Student: One patch of this target puts a broad, greasy tryptophan right beside acidic side chains, with a lysine close by. Oil wants oil, while charge wants a partner or water. How can one small binder satisfy both?

Tutor: That is the puzzle here. The target is a ribosomal protein eL8/eL30/eS12/Gadd45 domain-containing protein, and the binder is a nanobody. Every structure and every binding effect we discuss is computed; none has been measured at the bench.

Student: Then here are the starting sequences, each numbered straight along its chain rather than by an antibody scheme.
Target: MPGNILFALSLCRKAGALVMGFDSVKDSVGKGKAQLVLCAGDLSEGTRRRVGAFCEDWVEVADLPETQFALAQISKKTTGVFAVTDPELAKLCRKNLAAQAANQKEERPCQ
Starting nanobody: QVQLQESGGGLVQAGGSLRLSCAASGNIFSVRSVGWYRQAPGKEREFVAAILRLDLTFYADSVKGRFTISRDNAKNTVYLQMNSLKPEDTAVYYCASGLRSYWGQGTQVTVSS

Predicted starting complex, target first:
Amino acid sequence: MPGNILFALSLCRKAGALVMGFDSVKDSVGKGKAQLVLCAGDLSEGTRRRVGAFCEDWVEVADLPETQFALAQISKKTTGVFAVTDPELAKLCRKNLAAQAANQKEERPCQ
Amino acid sequence: QVQLQESGGGLVQAGGSLRLSCAASGNIFSVRSVGWYRQAPGKEREFVAAILRLDLTFYADSVKGRFTISRDNAKNTVYLQMNSLKPEDTAVYYCASGLRSYWGQGTQVTVSS
Repeated sequence: MPGNILFALSLCRKAGALVMGFDSVKDSVGKGKAQLVLCAGDLSEGTRRRVGAFCEDWVEVADLPETQFALAQISKKTTGVFAVTDPELAKLCRKNLAAQAANQKEERPCQ
Repeated sequence: QVQLQESGGGLVQAGGSLRLSCAASGNIFSVRSVGWYRQAPGKEREFVAAILRLDLTFYADSVKGRFTISRDNAKNTVYLQMNSLKPEDTAVYYCASGLRSYWGQGTQVTVSS
């Protein structure tokens, strides 16, 4: 599979392993269910700081290059905070995000 | 490198209480959060409670209201006060560092009816 975080997140949603929205993610972390938290690239500084506060070194946080608008194709609403609750799907997300970052060496504006 | 050592487990009757301790040693400044997990025979290990920096606390739904996690920074020790114990709380209890890089050896808690 190509290194595409949006593809990995769609798999998480289909598996019932994707939590969407700040309050739902905070709750998932607080119950020990969240394995990985992901933040949209255009998340406000204040909201990102609040996510960091409840995750600290307890749950890994990944900052996505994608905007909330791009992520809306997954969430069906504008939200910038997500969590993956399945450990193996969290590993897939980490792999696809890393692969995507490595492939961004030359970016074309229109595809 | 951090070592975590659990203590305080034992046999207790239903409705009773125990306090578990998780003492940290070594490079303790690299660990800011500590969590408790438990594993009953034949079951997957499950989250119980965690304490983060600034004493933010998290609890599994199954223990909320009965268990209290706390920390004594002077002793580098995290405590799990377990009240109103039930037979289903029977398990080996483990403490772990934040990203689960370090684990204790576990302490047995057995709750008899």

Tutor: The tryptophan is target Trp58, in a loop with Glu56, Asp57, Val59 and Glu60. Phe54 lies on a helix next to it, and Val29, Gly30 and Lys31 on another. In the starting model, binder residues from all three CDRs and the framework meet this patch. Each variant is compared with the current lead, which for now is the start.

Student: The first variant is Ala50Lys, in CDR2. Ala50 packs against target Trp58. What does lysine do there?

Tutor: Predicted affinity decreases sharply, and the model no longer settles on a placement for the binder. A likely reason is that a long, charged chain replaces a small, nonpolar one against the tryptophan. The start remains the current lead.

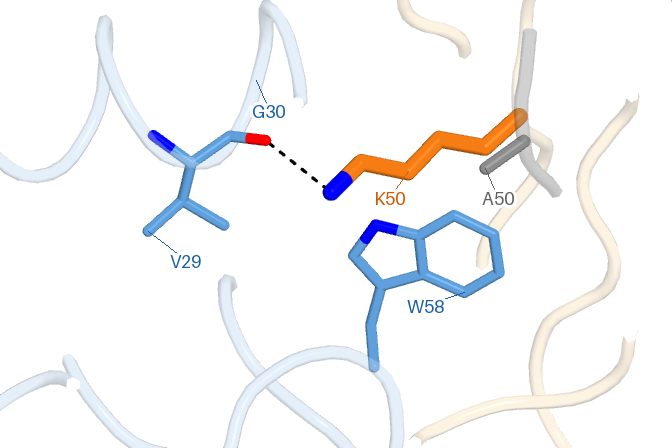
Ala50Lys near target Val29, Gly30 and Trp58, with the old side chain gray, the new one orange and the target's residues blue. Dashes in these pictures mark polar contacts in a single prediction; the text follows the consensus of the predictions, so the two can differ.

Student: Next is Phe58Ile, also in CDR2. What does the phenylalanine hold?

Tutor: It packs on target Val29, Gly30, Phe54 and Trp58, bridging both helices and the loop. With isoleucine, there is a large drop in predicted affinity, and again no dependable placement. Isoleucine is still greasy, so the loss probably reflects its smaller size and missing aromatic ring. The lead is unchanged.

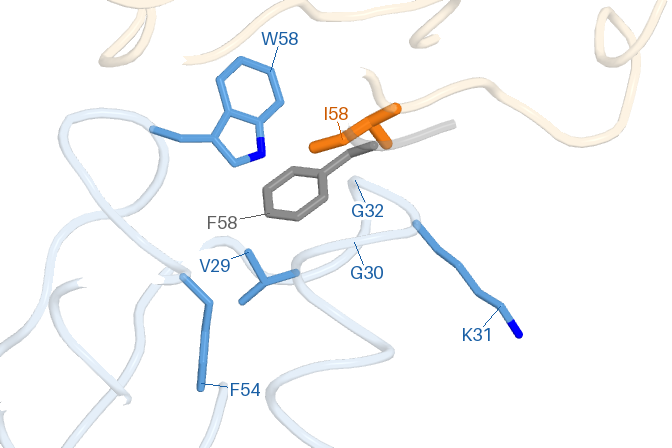
Phe58Ile near target Val29, Gly30, Lys31, Gly32, Phe54 and Trp58.

Student: Now Val34Phe in CDR1. Val34 only grazes target Trp58, so does this position matter?

Tutor: It seems to: predicted affinity increases, and Val34Phe is carried forward as the current lead. Yet Phe34 itself still only grazes Trp58. The new contacts come from neighbors, with Ser33 packing on Trp58 and Leu99 on Glu60. Perhaps the larger ring supports the loops from behind, but the contacts don't prove it.

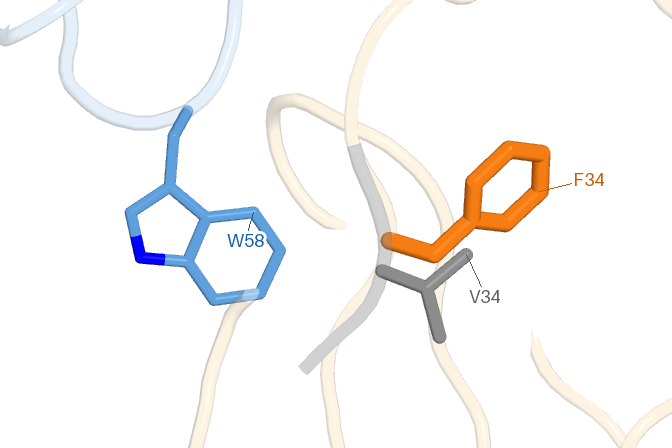
Val34Phe near target Trp58.

Student: The next variant carries three changes: Ser33Phe in CDR1, with Leu52Ser and Arg53Tyr in CDR2. What were those residues doing?

Tutor: Ser33 hydrogen-bonds to target Asp57 through both backbone and side chain, and packs on Trp58. Leu52 packs on Phe54, Glu56 and Trp58, while Arg53's backbone bonds to Glu56. Together the changes bring a large decrease in predicted affinity, with no trustworthy pose. Polar serine probably suits Leu52's greasy surroundings poorly, but the three effects can't be separated. The lead stands.

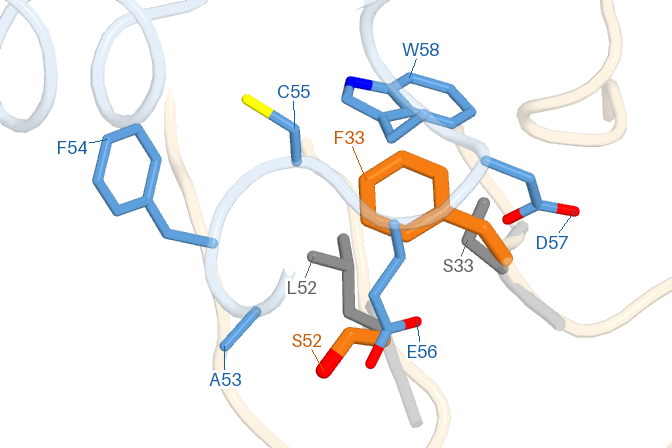
Leu52Ser and Ser33Phe, with the variant laid onto the earlier design's pose, near target Ala53, Phe54, Cys55, Glu56, Asp57 and Trp58.

Student: Another triple: Ile28Thr and Phe34Val in CDR1, plus Leu99Pro in CDR3. I see no steady target contact for Ile28, and Phe34 only grazes Trp58. What about Leu99?

Tutor: Leu99 pairs backbone to backbone with target Asp57 and packs on Asp57, Val59 and Glu60. For the trio, predicted affinity decreases, so the lead stays. Pro99 keeps only a faint touch on Asp57, and Tyr59's backbone bond to Gly30 disappears too. Proline's restricted backbone may explain the lost pairing, though Phe34Val also undoes an earlier gain.

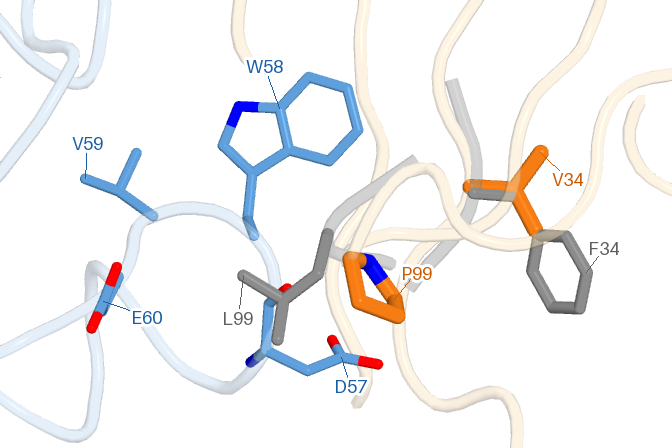
Leu99Pro and Phe34Val near target Asp57, Trp58, Val59 and Glu60.

Student: What of Phe29Ser and Arg32Gly in CDR1, combined with Leu54His in CDR2?

Tutor: Neither Phe29 nor Leu54 has a steady target contact, and Arg32 uses only its backbone, bonding to Asp57. This time predicted affinity increases, and all three changes join the current lead. Gly32 keeps that backbone bond, while His54 hydrogen-bonds to and packs on Glu56. A polar side chain beside an acidic one is a plausible benefit, but the credit is shared. There is a cost as well: Tyr59's bond to Gly30 and Asp61's packing on Lys31 are lost.

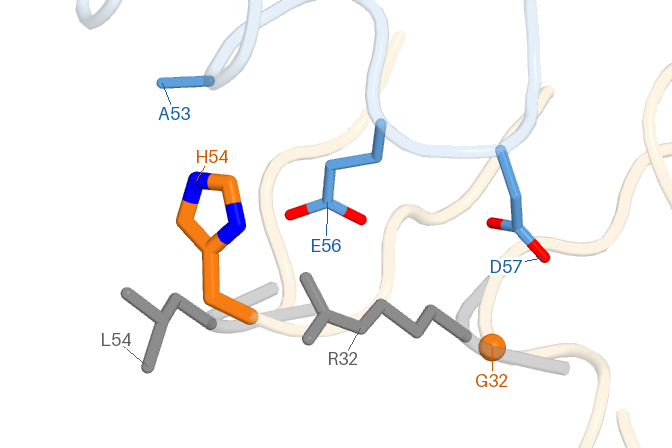
Arg32Gly and Leu54His near target Ala53, Glu56 and Asp57.

Student: Suppose two of those are reversed, with Gly32Arg and His54Leu, leaving Ser29 in place?

Tutor: So Gly32's backbone bond to Asp57 and His54's contacts with Glu56 are at stake. Predicted affinity decreases, and the lead keeps both residues. Arg32 retains the backbone bond, but Leu54 has no steady contact, and Ser33 loses its bond to Glu56. The earlier gain therefore seems to depend on this pair, probably in part because leucine can't hydrogen-bond to the glutamate through its side chain.

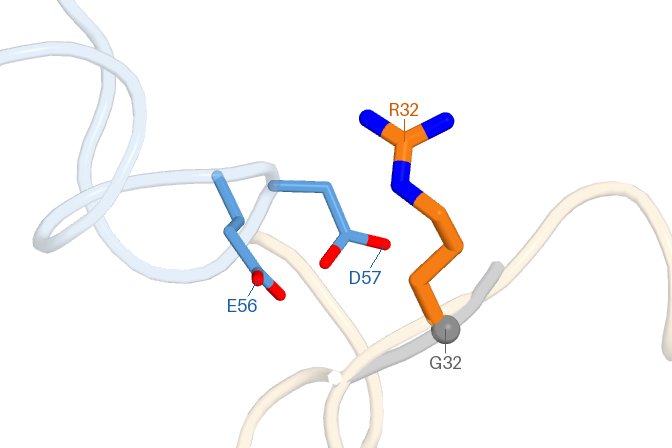
Gly32Arg near target Glu56 and Asp57.

Student: Ser33Tyr comes alone, in CDR1. In the current lead, Ser33's side chain hydrogen-bonds to target Glu56 and Asp57, its backbone bonds to Asp57, and it packs on Asp57 and Trp58. Can a bigger polar residue do the same?

Tutor: Not according to the model, where predicted affinity decreases and the lead holds. Tyr33 keeps the backbone bond and the packing but loses the side-chain bonds. His54 also loses its bond to Glu56, and Leu56 its packing on Phe54. Tyrosine's bulk probably disturbs a spot that fits a small serine.

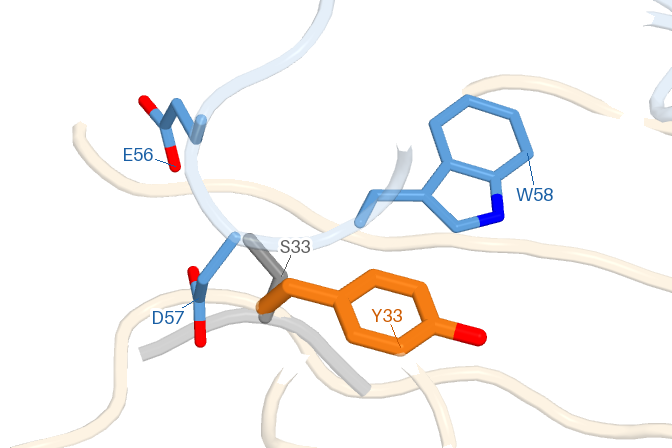
Ser33Tyr near target Glu56, Asp57 and Trp58.

Student: Here Leu52Gly in CDR2 is joined by Ala96Gly and Gly98Phe in CDR3. Only Leu52 looks busy, packing on Phe54, Glu56 and Trp58.

Tutor: Right; Ala96 just touches Trp58, and Gly98 just touches Asp57. The combination costs a great deal of predicted affinity and leaves no reliable pose, so the lead remains. Glycine has no side chain to replace leucine's packing, which may be a large part of it, but the CDR3 changes could contribute.

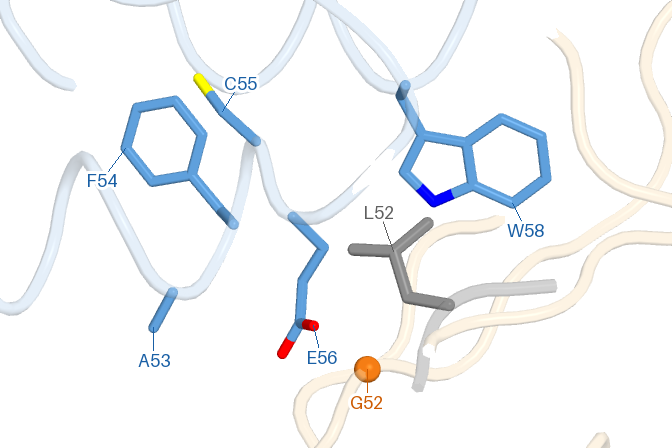
Leu52Gly near target Ala53, Phe54, Cys55, Glu56 and Trp58.

Student: What about a gentler pair, Gly35Ser in CDR1 and Leu56Ile in CDR2?

Tutor: Gly35 lightly touches Trp58, and Leu56 packs on Phe54. Even so, predicted affinity decreases, and the lead doesn't change. Ile56 slips to a faint touch on Ala53, and Phe58 no longer packs on Val29. Leucine and isoleucine are equally greasy, so side-chain shape may matter at 56, but Gly35Ser could share the blame.

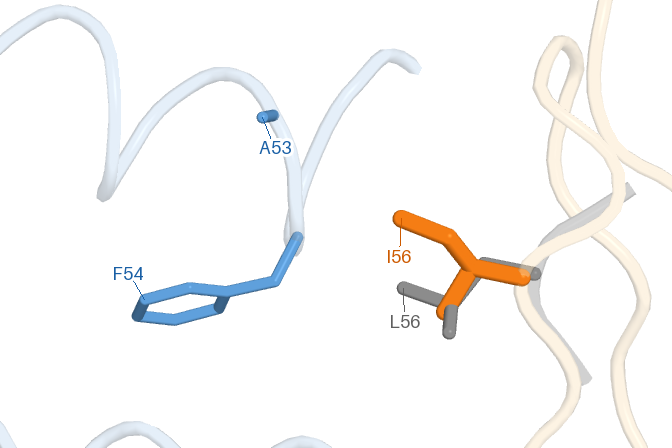
Leu56Ile near target Ala53 and Phe54.

Student: And if position 56 becomes aromatic? This variant has Leu56Phe and Tyr59Thr in CDR2, with Gly32His in CDR1.

Tutor: Leu56 packs on Phe54, Tyr59 lightly touches Gly30 and Lys31, and Gly32's backbone bonds to Asp57. The trio lowers predicted affinity by a large margin, leaving the lead as it was. His32 preserves the backbone bond, but Phe56 finds no steady contact, and Ser33 and His54 both lose their bonds to Glu56. Phenylalanine may be too bulky to settle where leucine does, though the trial can't isolate it.

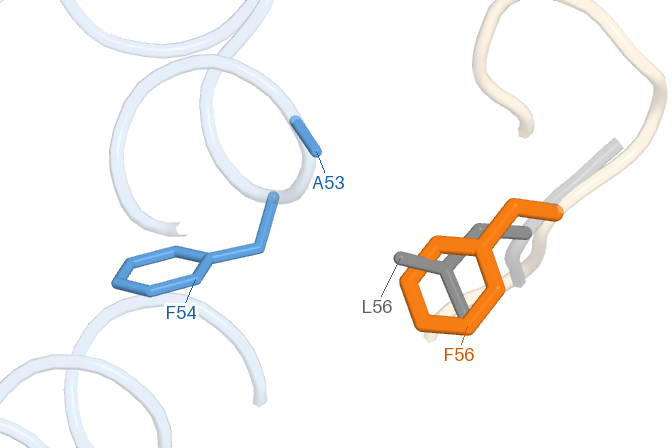
Leu56Phe near target Ala53 and Phe54.

Student: Next, Val31Trp in CDR1, Leu52Tyr in CDR2 and Gly98Leu in CDR3. Val31 and Gly98 each just touch Asp57, while Leu52 packs on Phe54, Glu56 and Trp58.

Tutor: All three add size, and together they produce a steep fall in predicted affinity, with the binder's placement lost. Crowding is a reasonable suspicion, but no single change can be named as the cause. The lead survives.

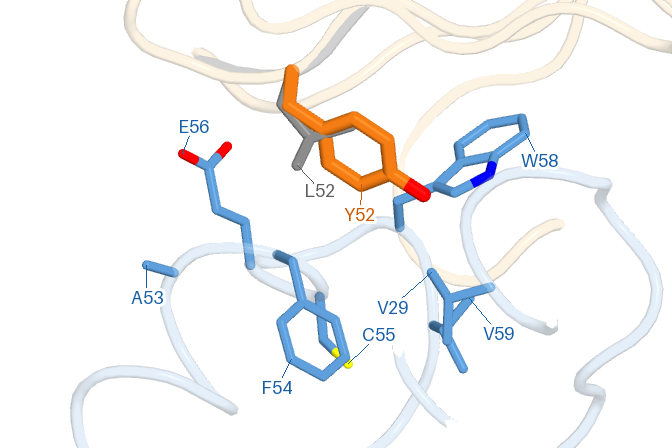
Leu52Tyr, with the variant laid onto the earlier design's pose, near target Val29, Ala53, Phe54, Cys55, Glu56, Trp58 and Val59.

Student: How about Tyr59Asn in CDR2 with Gly98Glu and Arg100Leu in CDR3? Arg100 packs on Trp58, and its side chain hydrogen-bonds to that residue's backbone.

Tutor: Tyr59 and Gly98 make only light contacts, with Gly30 and Lys31 for the first and Asp57 for the second. Predicted affinity decreases greatly, no convincing pose emerges, and the lead stays. One likely problem is charge: a glutamate arrives near acidic Asp57 as a positive arginine leaves. The separate shares remain unknown.

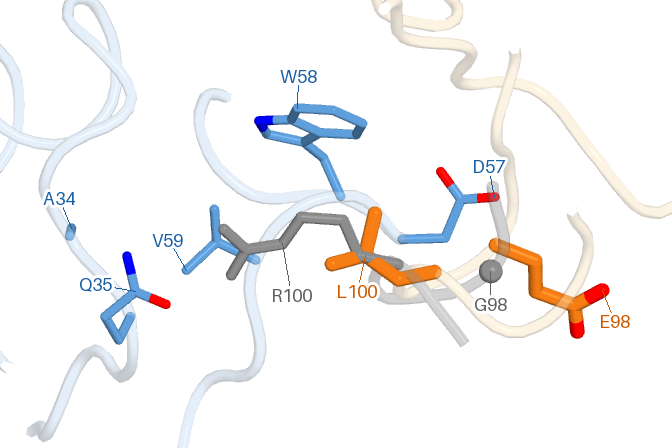
Arg100Leu and Gly98Glu near target Ala34, Gln35, Asp57, Trp58 and Val59.

Student: Consider Gly35Lys in CDR1 with Leu99Val in CDR3. Gly35 grazes Trp58; Leu99 pairs with Asp57's backbone and packs on Asp57, Trp58, Val59 and Glu60.

Tutor: The pair causes a large loss of predicted affinity, and the modelled complex has no settled arrangement. Valine is a mild replacement for leucine, so the long, charged lysine beside Trp58 is the likelier culprit, though that is only an inference. The current lead is kept.

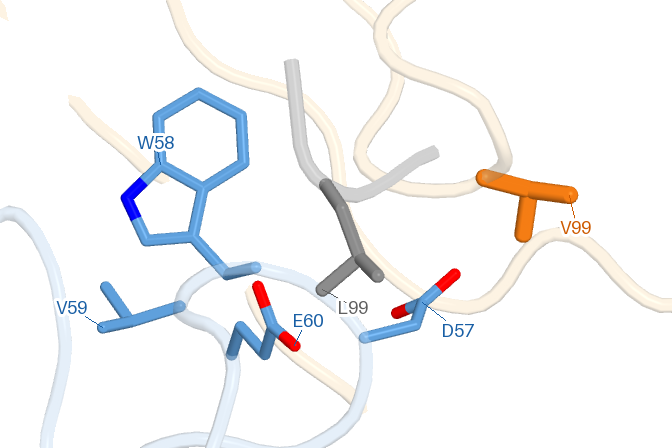
Leu99Val, with the variant laid onto the earlier design's pose, near target Asp57, Trp58, Val59 and Glu60.

Student: Then Gly32Asn and Gly35Arg in CDR1, plus Ser97Asn in CDR3?

Tutor: Gly32 gives its backbone bond to Asp57, while Gly35 and Ser97 barely reach Trp58. Again predicted affinity drops a long way without a clear pose, and the lead persists. Arginine at 35 brings bulk and charge in place of almost nothing, which may be the main trouble, but the three aren't separated.

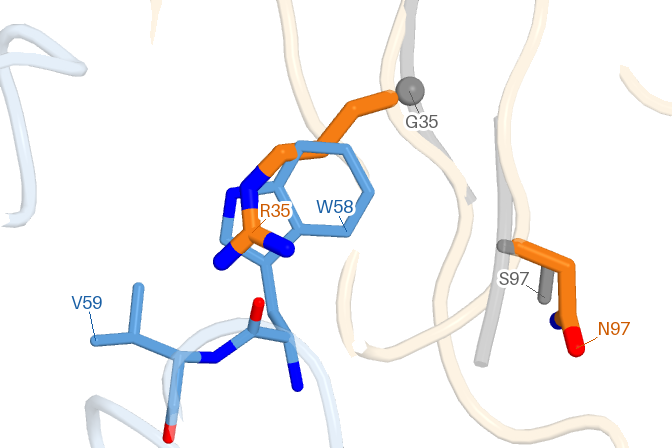
Gly35Arg and Ser97Asn, with the variant laid onto the earlier design's pose, near target Trp58 and Val59.

Student: Back to a single change: Ser33His. Serine bonds to Glu56 and Asp57 and packs on Asp57 and Trp58. Histidine can hydrogen-bond too, so how does it fare?

Tutor: Predicted affinity decreases by a large amount, and the pose is lost, so serine stays in the lead. Histidine's greater size is the probable difficulty. Size alone, however, doesn't explain why it fares worse than the still larger tyrosine.

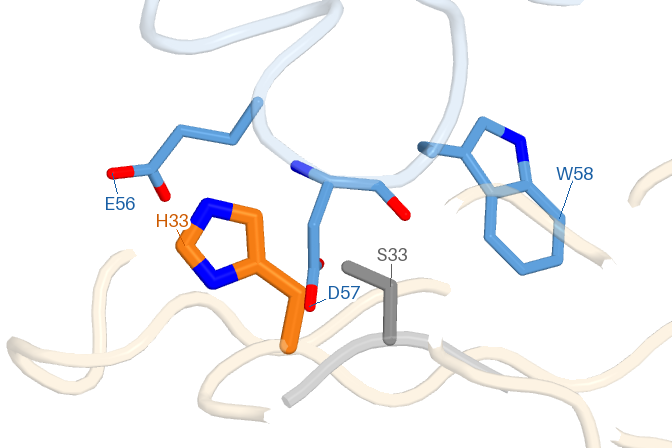
Ser33His near target Glu56, Asp57 and Trp58.

Student: This one moves a charge within CDR3, with Gly98Arg and Arg100Pro. Gly98 only touches Asp57, while Arg100 packs on Trp58 and bonds to its backbone.

Tutor: Predicted affinity increases, and both changes enter the current lead. Arg98 now packs on Trp58, while Pro100 has no steady contact. Tyr59's backbone bond to Gly30 and Asp61's packing on Lys31 return as well. A positive side chain suits an aromatic ring with acidic neighbors, which may help, but the two changes share the credit.

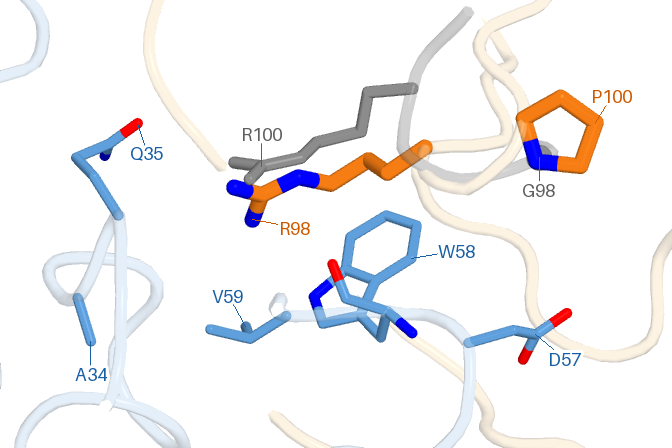
Arg100Pro and Gly98Arg, with the old binder laid onto the new pose, near target Ala34, Gln35, Asp57, Trp58 and Val59.

Student: Now Phe34Val, Leu52Tyr and Arg98Tyr, one in each CDR. Phe34 grazes Trp58, Leu52 packs on Phe54, Glu56 and Trp58, and Arg98 packs on Trp58.

Tutor: The trio brings another large decrease in predicted affinity, and no stable placement. Tyr98 keeps an aromatic ring but gives up arginine's positive charge, a plausible part of the loss. Which change weighs most can't be told. The lead is untouched.

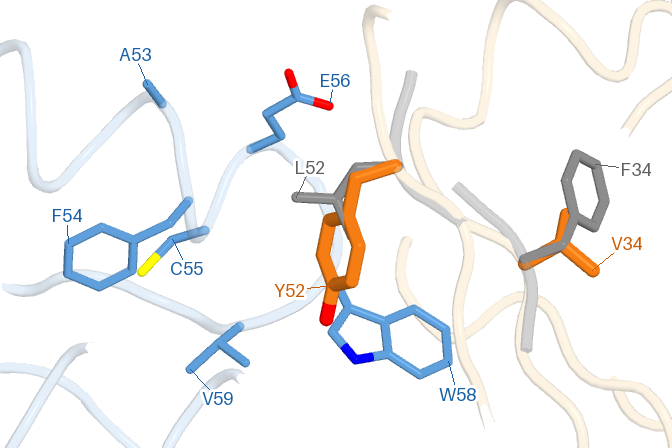
Leu52Tyr and Phe34Val, with the variant laid onto the earlier design's pose, near target Ala53, Phe54, Cys55, Glu56, Trp58 and Val59.

Student: And Leu99Phe by itself, in CDR3? Leu99 pairs with Asp57's backbone and packs on Asp57, Trp58, Val59 and Glu60.

Tutor: Predicted affinity decreases, though Phe99 keeps every one of those contacts. The contacts therefore don't explain the result; a poorer fit for the larger ring is only a guess. Leucine stays.

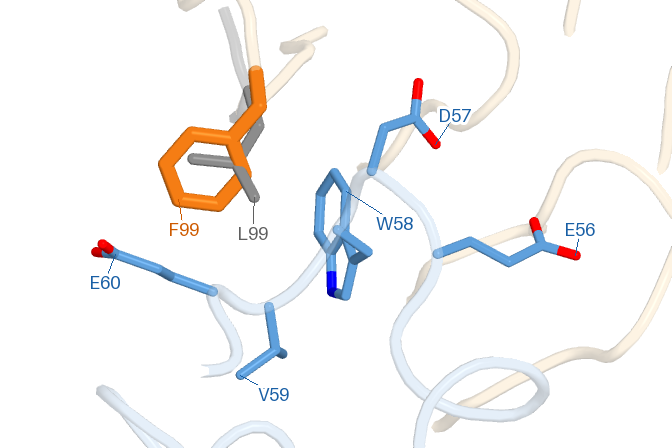
Leu99Phe near target Glu56, Asp57, Trp58, Val59 and Glu60.

Student: So which design finishes on top?

Tutor: The one carrying Phe29Ser, Arg32Gly, Val34Phe, Leu54His, Gly98Arg and Arg100Pro. Its predicted affinity is far above the start's, with a confident modelled interface.
Final nanobody: QVQLQESGGGLVQAGGSLRLSCAASGNISSVGSFGWYRQAPGKEREFVAAILRHDLTFYADSVKGRFTISRDNAKNTVYLQMNSLKPEDTAVYYCASRLPSYWGQGTQVTVSS

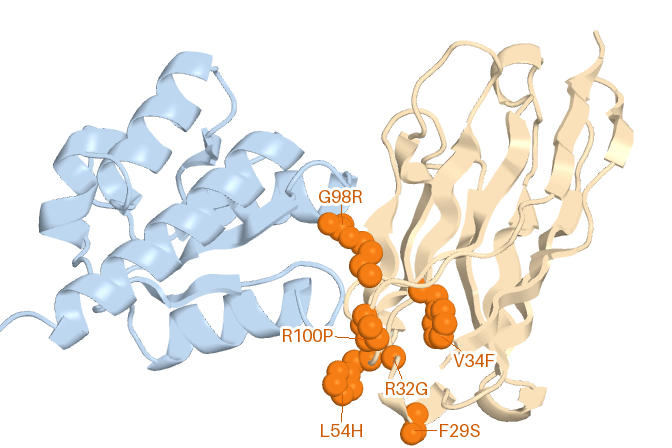
The whole final complex, with the target pale blue, the binder pale orange and the side chains that differ from the start as orange spheres.

Student: What, then, does this target want from a binder?

Tutor: The predictions favor a greasy core around Trp58 and Phe54, with polar or positive groups facing the acidic loop. In the core, keep Ala50 small and Phe58 aromatic; single changes support both. Leu52 and Leu56 also look worth keeping, though their replacements were always tested in company. Phe34 helps despite its faint contact.

Toward Glu56 and Asp57, small, polar Ser33 is favored over tyrosine or histidine. His54 gives Glu56 a hydrogen-bonding partner, and its benefit comes jointly with Gly32. In the final model, Arg53 also forms a salt bridge with Asp57. In CDR3, Leu99 is favored over phenylalanine, and Arg98 over glycine when paired with Pro100.

Avoid a long charge at 50, and be wary of one at 35. Be equally wary of negative charge at 98 and of polar or missing side chains at 52. Those last three cautions come from combined changes, so they are good bets rather than settled rules.